The target was a cadherin domain of human protocadherin-16: QAGSLDLQIDEEQPAGTLIGDISAGLPAGTAAPLMYFISAQEGSGVGTDLAIDEHSGVVRTARVLDREQRDRYRFTAVTPDGATVEVTVRVADINDHAPAF

The starting binder was an antibody Fv: VH: QVQLVQSGAEVKKPGASVKVSCKASGYTLTLYAIHWVRQAPGQGLEWMGYIDPGEGKTKYNEKFKGKATMTSDTSASTAYMELSSLRSDDTAVYYCARFQHISSNLHVYWGQGTTVTVSS VL: DIVMTQSPSTLSASVGDRVTITCKASQSIYSYLAWYQQKPGKAPKLLISDASTLKSGVPSRFSGSGSGTEFTLTISSLQPDDFATYFCQQLYDDSRTFGQGTKLEIK

Predicted complex (target, then binder):
Amino acid sequence: QAGSLDLQIDEEQPAGTLIGDISAGLPAGTAAPLMYFISAQEGSGVGTDLAIDEHSGVVRTARVLDREQRDRYRFTAVTPDGATVEVTVRVADINDHAPAF
Amino acid sequence: QVQLVQSGAEVKKPGASVKVSCKASGYTLTLYAIHWVRQAPGQGLEWMGYIDPGEGKTKYNEKFKGKATMTSDTSASTAYMELSSLRSDDTAVYYCARFQHISSNLHVYWGQGTTVTVSS
Amino acid sequence: DIVMTQSPSTLSASVGDRVTITCKASQSIYSYLAWYQQKPGKAPKLLISDASTLKSGVPSRFSGSGSGTEFTLTISSLQPDDFATYFCQQLYDDSRTFGQGTKLEIK
């Protein structure tokens, strides 16, 4: 059983900025898991650039992100019951969200 | 690099309280929980609980509810554990620690430990 | 709460011996178990993560095995530097509970 979750965060946000919650990618009616087992490709930046709370499923920036350096992150979260969520975090250009006046 | 640096040794009388600090550097305190672990003289490691400053959440081992209070000050990048109504059997080394488990790899960062001695 | 039970509490052995230390979990923790070595006056040192993954810099005479509820730490040929206390720790839930420890004494 595989879910997917697409999250977005503007670049240049301070470390600790909320990105999302892995539980949003679980099937509807799924009980909150005790933890998530996170797997990411070596060199992907997930372990250095993102902070993932393996118990709550909350994902935050671990440092200021630079879209020119890396515009996305991918990881897999697995629950003890064997459910999987493929998570993609896209880094948006801050100028793309500026108000047009 | 991640470091956890704890406050110095304390000597207290029964009935007093003590507040141990754990200053984090090399990362933003709100990103990971800080766990507290007790080790009485000649004894094993006992998990006491954690504070997650980012989630505003604490969890205590039942044995230490009412004894320990865990707090944090994000502006000081410091976690605290206060022990109240000290007794001689609270004499121990108290460690703070941060755990990060990803891709079948565990990273653990320990503070150096704070010895609390309770004697009359 | 997940209870971790270590055996034996104390183990006496000679240099060159093969020793094993056992850790039993009160419920399945899959492979989410770590082993630590602790010498007097120092914080614990992580030896093995995920039941069997040897940490960088740890001598290859250390190995871990097991899954589910039963786990072992093995030292294949005991060296003088290996006398210490050893702890298992479950990492399956957020409580991070430890076994009570095994003191390894060199005869």

Binder residues carry H: for the heavy chain or L: for the light chain, target residues have no prefix, and numbering is sequential along each chain. All structures and effects are computed predictions and may not reflect real binding.

The site consisted mostly of strands and loops. The light chain covered a nonpolar patch formed by Leu34, Phe37 and Pro80, and also reached Glu54 and His55. CDR-H3 lay against Ile38, while CDR-H1 and CDR-H2 gathered around Arg60.

The first mutant, H:Thr28Trp, changed a CDR-H1 threonine that only grazed Ala15. With it, the binder was predicted to bind less readily than the starting design. No reliable pose emerged, so it is only a guess that the indole was too bulky for this edge.

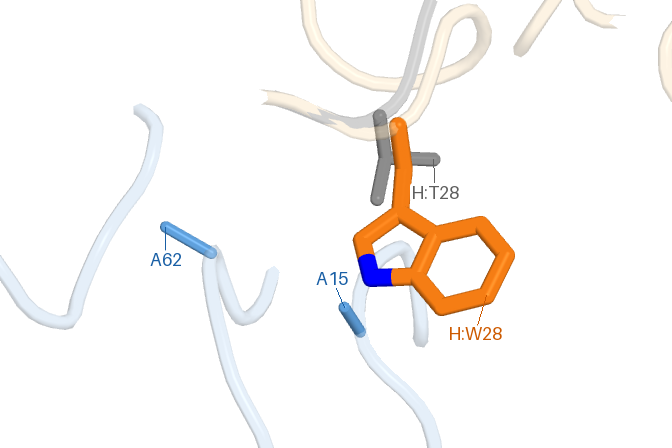
H:Thr28Trp near Ala15 and Ala62, with the old side chain gray, the new one orange and target residues blue. Here and below, any dashes link polar atoms that lie close in one sampled model; some don't hold up in repeat predictions, and the text doesn't count them.

H:Leu31Trp replaced a CDR-H1 leucine that rested against Ala51, Arg60 and Ala62. In this mutant, modelled binding was weaker than in the starting design. Its placement was uncertain, but a surface that accommodated leucine may have lacked room for a rigid double ring.

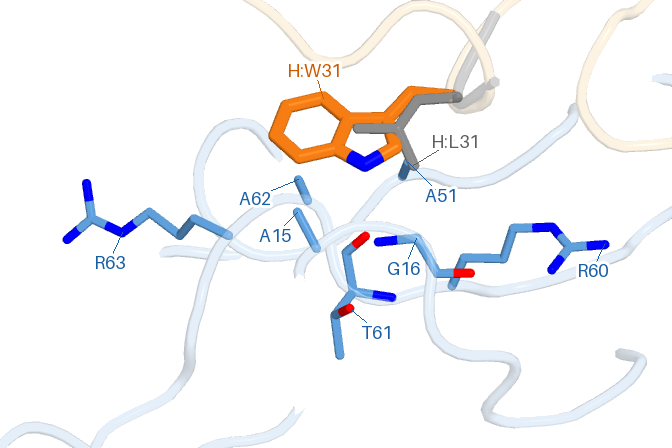
H:Leu31Trp, overlaid on the earlier pose, near Ala51, Arg60 and Ala62.

L:Tyr92Ala removed a CDR-L3 ring that covered Leu34, Phe37 and Pro80. Bearing this mutation, the binder had about the same predicted strength, and the starting design was kept. Alanine only brushed Met35 and Pro80, but L:Tyr30 now packed against Pro80 and H:Ile102 against Val46, which may have compensated.

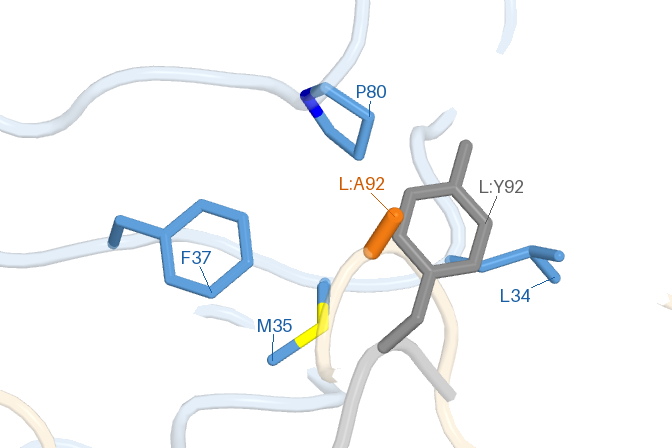
L:Tyr92Ala with Leu34, Met35, Phe37 and Pro80.

H:His101Phe and H:Ile102Gly came together in CDR-H3, where the histidine lightly touched Glu54 and the isoleucine leaned on Ile38. The prediction was a looser binder than the start. No dependable pose was found. Glycine would remove packing surface and make the loop more flexible, but neither mutation was tested alone.

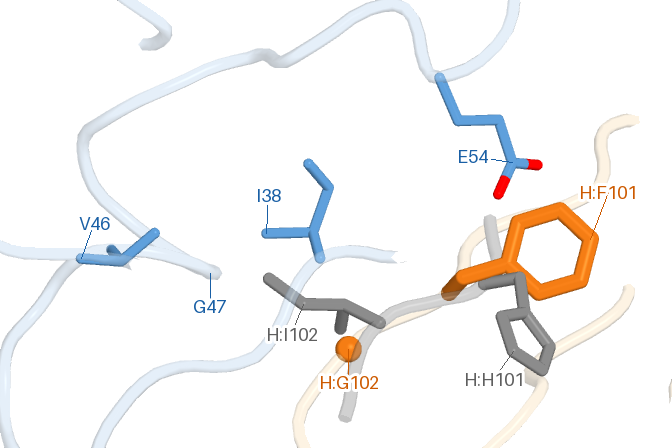
H:His101Phe and H:Ile102Gly, overlaid on the earlier pose, near Ile38, Val46, Gly47 and Glu54.

L:Asp93Ser removed a CDR-L3 charge in faint contact with Met35 and His55. As a result, predicted affinity increased, making this the best design so far. The serine formed a backbone hydrogen bond with His55, H:His101 engaged Glu54, and L:Tyr30 packed against Pro80, although H:Leu31 left Arg60. Shedding a negative charge near the acidic Glu54 may have helped.

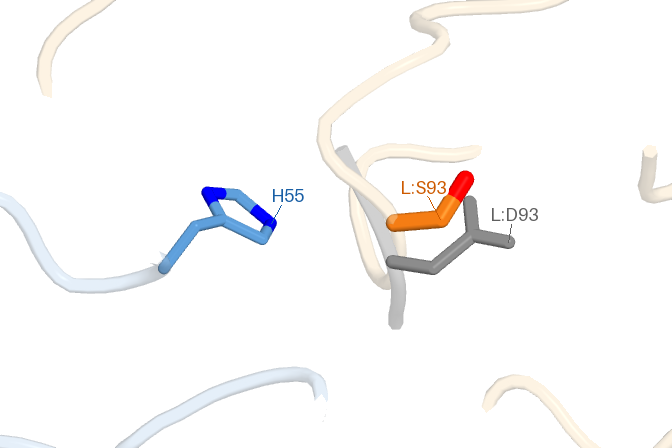
L:Asp93Ser beside His55.

L:Tyr32Asn shortened a CDR-L1 residue that lay against Met35 and Phe37. The binder was now expected to bind more readily, and the mutation was carried forward. Asparagine kept only the Met35 contact, while H:Ile102 settled against Gly47. These contacts did not clearly explain the gain.

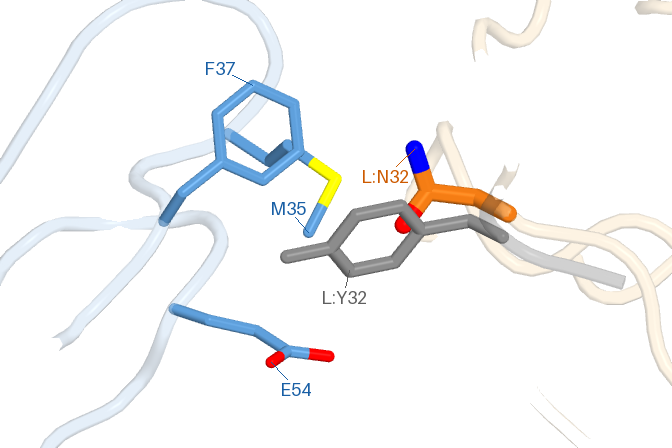
L:Tyr32Asn with Met35, Phe37 and Glu54.

H:His101Tyr replaced the histidine that now packed against Glu54 and hydrogen-bonded to it. In this mutant, computed binding was far weaker than in the best design so far. Without a trustworthy pose, the cause remained unclear.

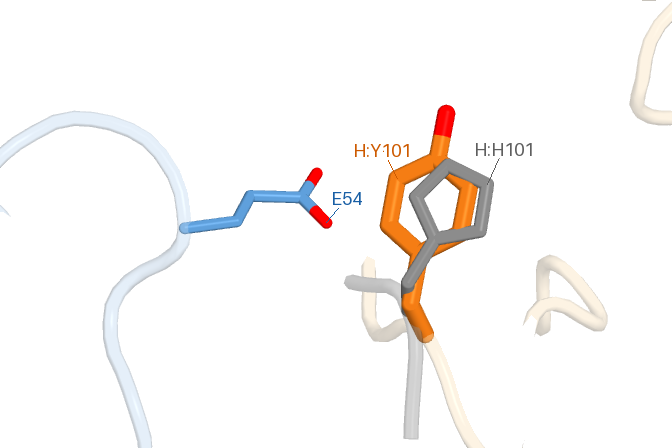
H:His101Tyr, overlaid on the earlier pose, beside Glu54.

L:Tyr92Val altered the tyrosine then touching Leu34, Met35 and Pro80, with a backbone hydrogen bond to His55. Bearing valine, the binder was predicted to bind less strongly. Valine kept all but the Pro80 contact, and L:Tyr30 gained Phe37, but heavy-chain contacts with Gly47, Ala51 and Arg60 were lost. Since alanine had been tolerated earlier, the ring may have mattered more once L:Tyr32 was gone.

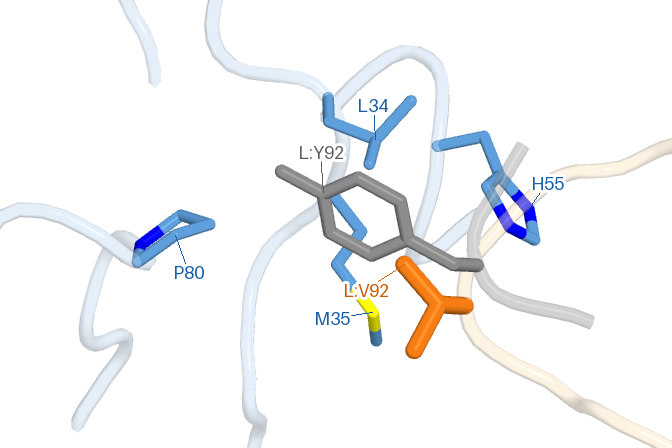
L:Tyr92Val with Leu34, Met35, His55 and Pro80.

H:Ser103His, L:Tyr30Met and L:Arg96Gln were combined. The serine had skimmed Gly47, the tyrosine had rested on Pro80, and the arginine had made a salt bridge with Glu54 and a hydrogen bond to His55. The modelled binder was far looser than the best design so far. It could not be placed with confidence. Losing the charge opposite Glu54 was one plausible cause, inseparable from the other changes.

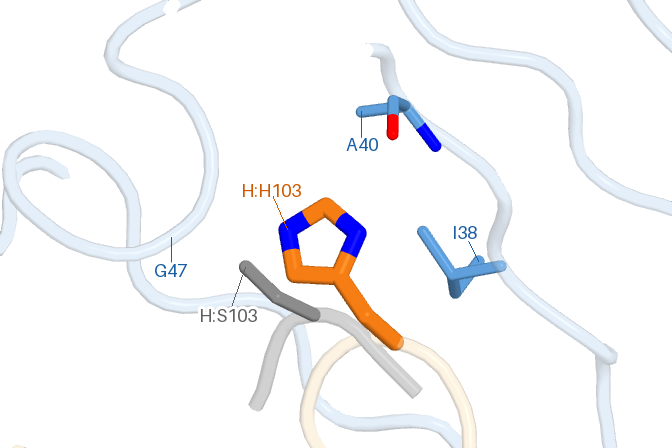
H:Ser103His, overlaid on the earlier pose, near Ile38, Ala40 and Gly47.

L:Asn32Val exchanged the amide against Met35 for a branched hydrocarbon. Predicted affinity rose as a result, giving a new best design so far. Valine reached both Met35 and Phe37, L:Tyr30 and L:Tyr92 also closed on Phe37, and H:Ser103 hydrogen-bonded to the Ile38 backbone. Valine probably suited this greasy patch better than asparagine, whose polar group is costly to bury.

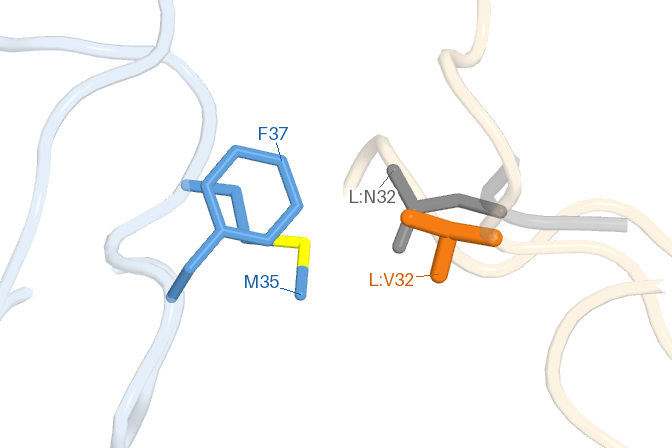
L:Asn32Val with Met35 and Phe37.

H:Gly54Glu, H:Ser103Asp and L:Leu91Ile changed residues that made backbone hydrogen bonds with Arg60, Ile38 and His55, respectively. The binder was now predicted to bind far less readily. Yet H:Glu54 formed a salt bridge with Arg60, and the other two positions kept their backbone partners. H:Tyr32 lost Ala51, and H:Glu55 lost its hydrogen bond to Ser56. The cost of stripping water from two new carboxylates may have outweighed the salt bridge, though no mutation could be singled out.

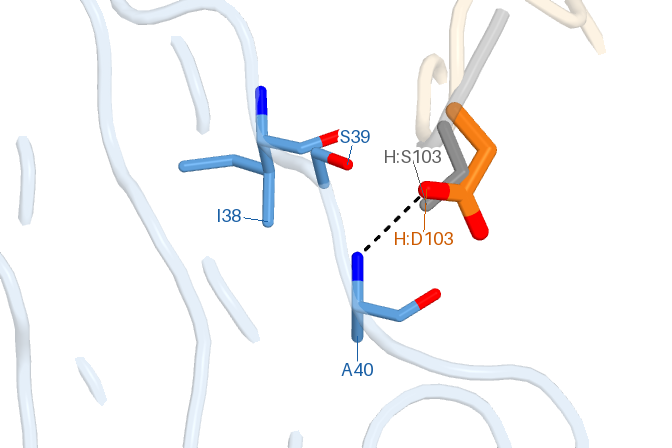
H:Ser103Asp with Ile38, Ser39 and Ala40.

L:Tyr92Ser replaced a ring that by then spanned Leu34, Met35, Phe37 and Pro80. In this mutant, expected binding was far weaker than in the best design so far. Serine retained only the backbone hydrogen bond to His55, and some heavy-chain contacts also lapsed. This again suggested that the patch needed the ring when light-chain position 32 was small.

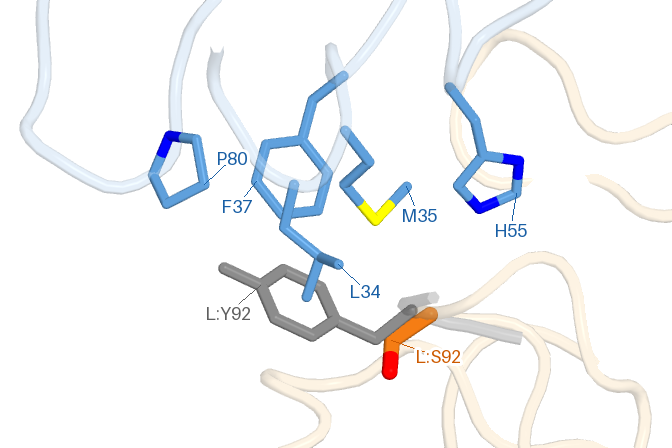
L:Tyr92Ser with Leu34, Met35, Phe37, His55 and Pro80.

H:His101Lys put a flexible cation in place of the histidine bonded to Glu54. Bearing lysine, the binder showed essentially unchanged computed strength, and histidine stayed. Lysine lay against Met35 instead of pairing with Glu54, perhaps trading one modest contact for another.

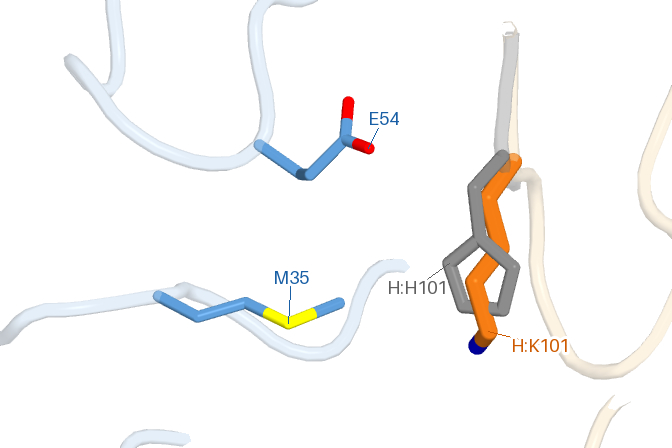
H:His101Lys with Met35 and Glu54.

L:Tyr30Phe removed the hydroxyl from a CDR-L1 ring touching Phe37 and Pro80. The prediction put this binder on par with the best design so far, which was retained. Phenylalanine made the same contacts, suggesting that the hydroxyl contributed little.

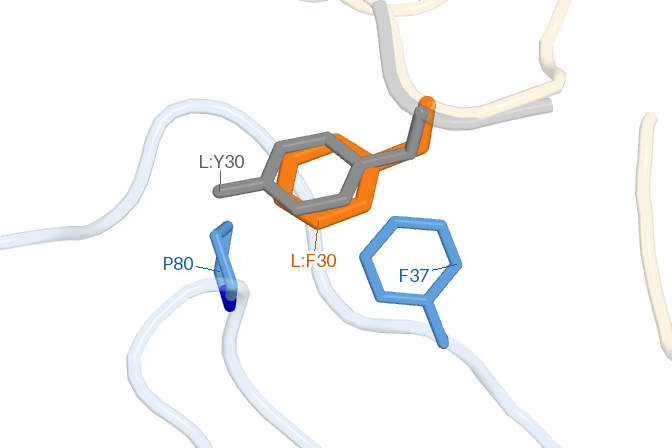
L:Tyr30Phe with Phe37 and Pro80.

H:His101Tyr was tried again, now alongside L:Val32, replacing the same histidine at Glu54. Predicted affinity roughly held, and the mutation was not adopted. Tyrosine packed against Met35 and Glu54 and made a backbone hydrogen bond to the latter, while H:Ser103 lost a hydrogen bond to Ile38. Only L:Asn32Val separated this from the earlier tyrosine mutant, so firmer light-chain packing may have made the position more tolerant.

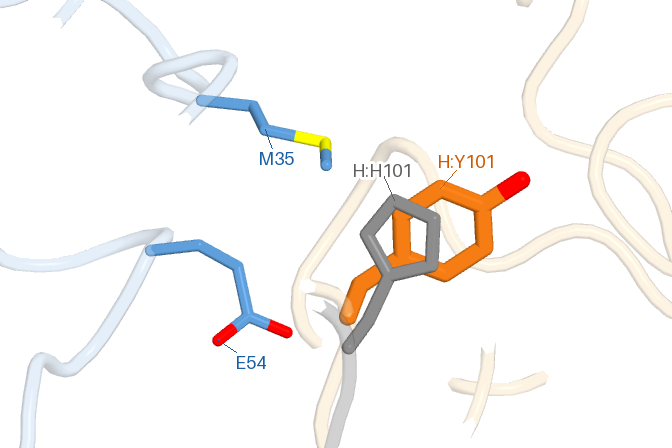
H:His101Tyr with Met35 and Glu54.

H:Thr28Leu, H:His107Lys and L:Ser93Tyr came together. The threonine and serine only grazed Ala15 and His55, respectively, and the histidine had no lasting target contact. The binder was now predicted to bind more readily, and all three were carried forward. Leucine packed against Ala15, tyrosine covered Leu34 and made a backbone hydrogen bond to His55, and lysine found no steady partner. The added nonpolar contact may have outweighed heavy-chain losses at Ala51, Val58 and Arg60, but the credit could not be divided.

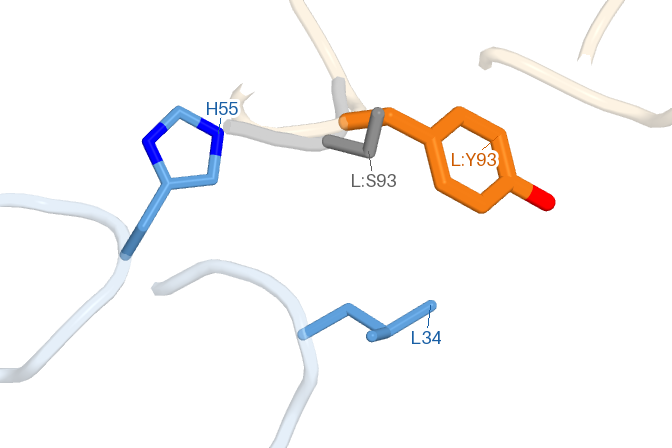
L:Ser93Tyr with Leu34 and His55.

L:Tyr30Arg and L:Val32Tyr changed two CDR-L1 residues, the first touching Phe37 and Pro80, the second Met35 and Phe37. In this mutant, modelled binding was stronger than in the best design so far, and both were kept. The restored L:Tyr32 lay against Phe37, while arginine made no persistent contact. H:Tyr32 gained Ala51 and H:Tyr50 gained His55, as H:His101 released Glu54. Because replacing L:Tyr32 had helped earlier, its value probably depended on its neighbours.

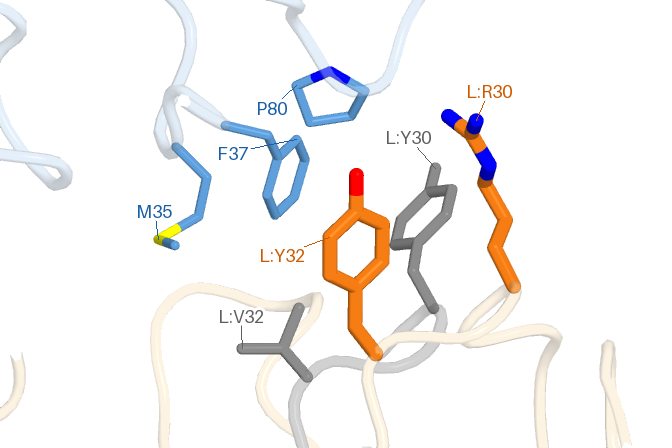
L:Tyr30Arg and L:Val32Tyr with Met35, Phe37 and Pro80.

H:Glu55Ile removed a CDR-H2 glutamate that touched Ser56 and Val58 and paired with Arg60, but sat near the like-charged Asp53. Predicted affinity held about level, so glutamate stayed. Isoleucine kept only Ser56, and H:Gly54 regained a backbone hydrogen bond to Arg60. Relief from repulsion may have balanced the lost salt bridge.

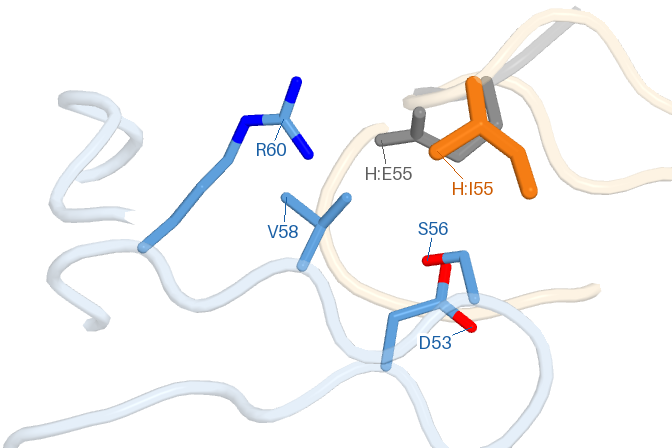
H:Glu55Ile with Asp53, Ser56, Val58 and Arg60.

The best design overall differed from the start by H:Thr28Leu, H:His107Lys, L:Tyr30Arg and L:Asp93Tyr. Its interface was modelled with confidence, and its predicted binding was far better than that of the starting design.

Its sequence was: VH: QVQLVQSGAEVKKPGASVKVSCKASGYLLTLYAIHWVRQAPGQGLEWMGYIDPGEGKTKYNEKFKGKATMTSDTSASTAYMELSSLRSDDTAVYYCARFQHISSNLKVYWGQGTTVTVSS VL: DIVMTQSPSTLSASVGDRVTITCKASQSIRSYLAWYQQKPGKAPKLLISDASTLKSGVPSRFSGSGSGTEFTLTISSLQPDDFATYFCQQLYYDSRTFGQGTKLEIK

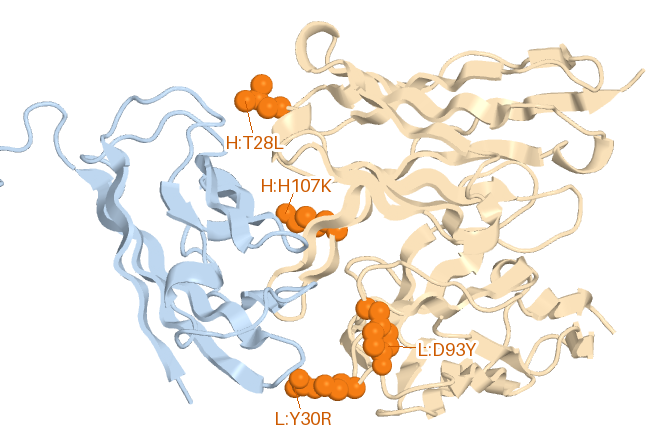
The final complex, with the target pale blue, the binder pale orange and side chains that differ from the start as orange spheres.

Taken together, the predictions favored aromatic or nonpolar cover over Leu34, Phe37 and Pro80, supplied by L:Tyr32, L:Tyr92 and L:Tyr93. The best designs also placed medium aliphatic side chains on the heavy-chain side: H:Leu28 at Ala15, H:Leu31 at Ala51, Arg60 and Ala62, and H:Ile102 at Ile38. They retained a small polar H:Ser103 against the Ile38 backbone and a positive L:Arg96 opposite Glu54, although these two and H:Ile102 were changed only in combinations.

The predictions disfavored tryptophan at heavy-chain positions 28 and 31, aspartate at light-chain position 93, and small residues at light-chain positions 32 and 92 together. Added acids in CDR-H2 and CDR-H3 were also suspect. Heavy-chain positions 55 and 101 and light-chain position 30 allowed more variety, but tolerance could depend on the rest of the design.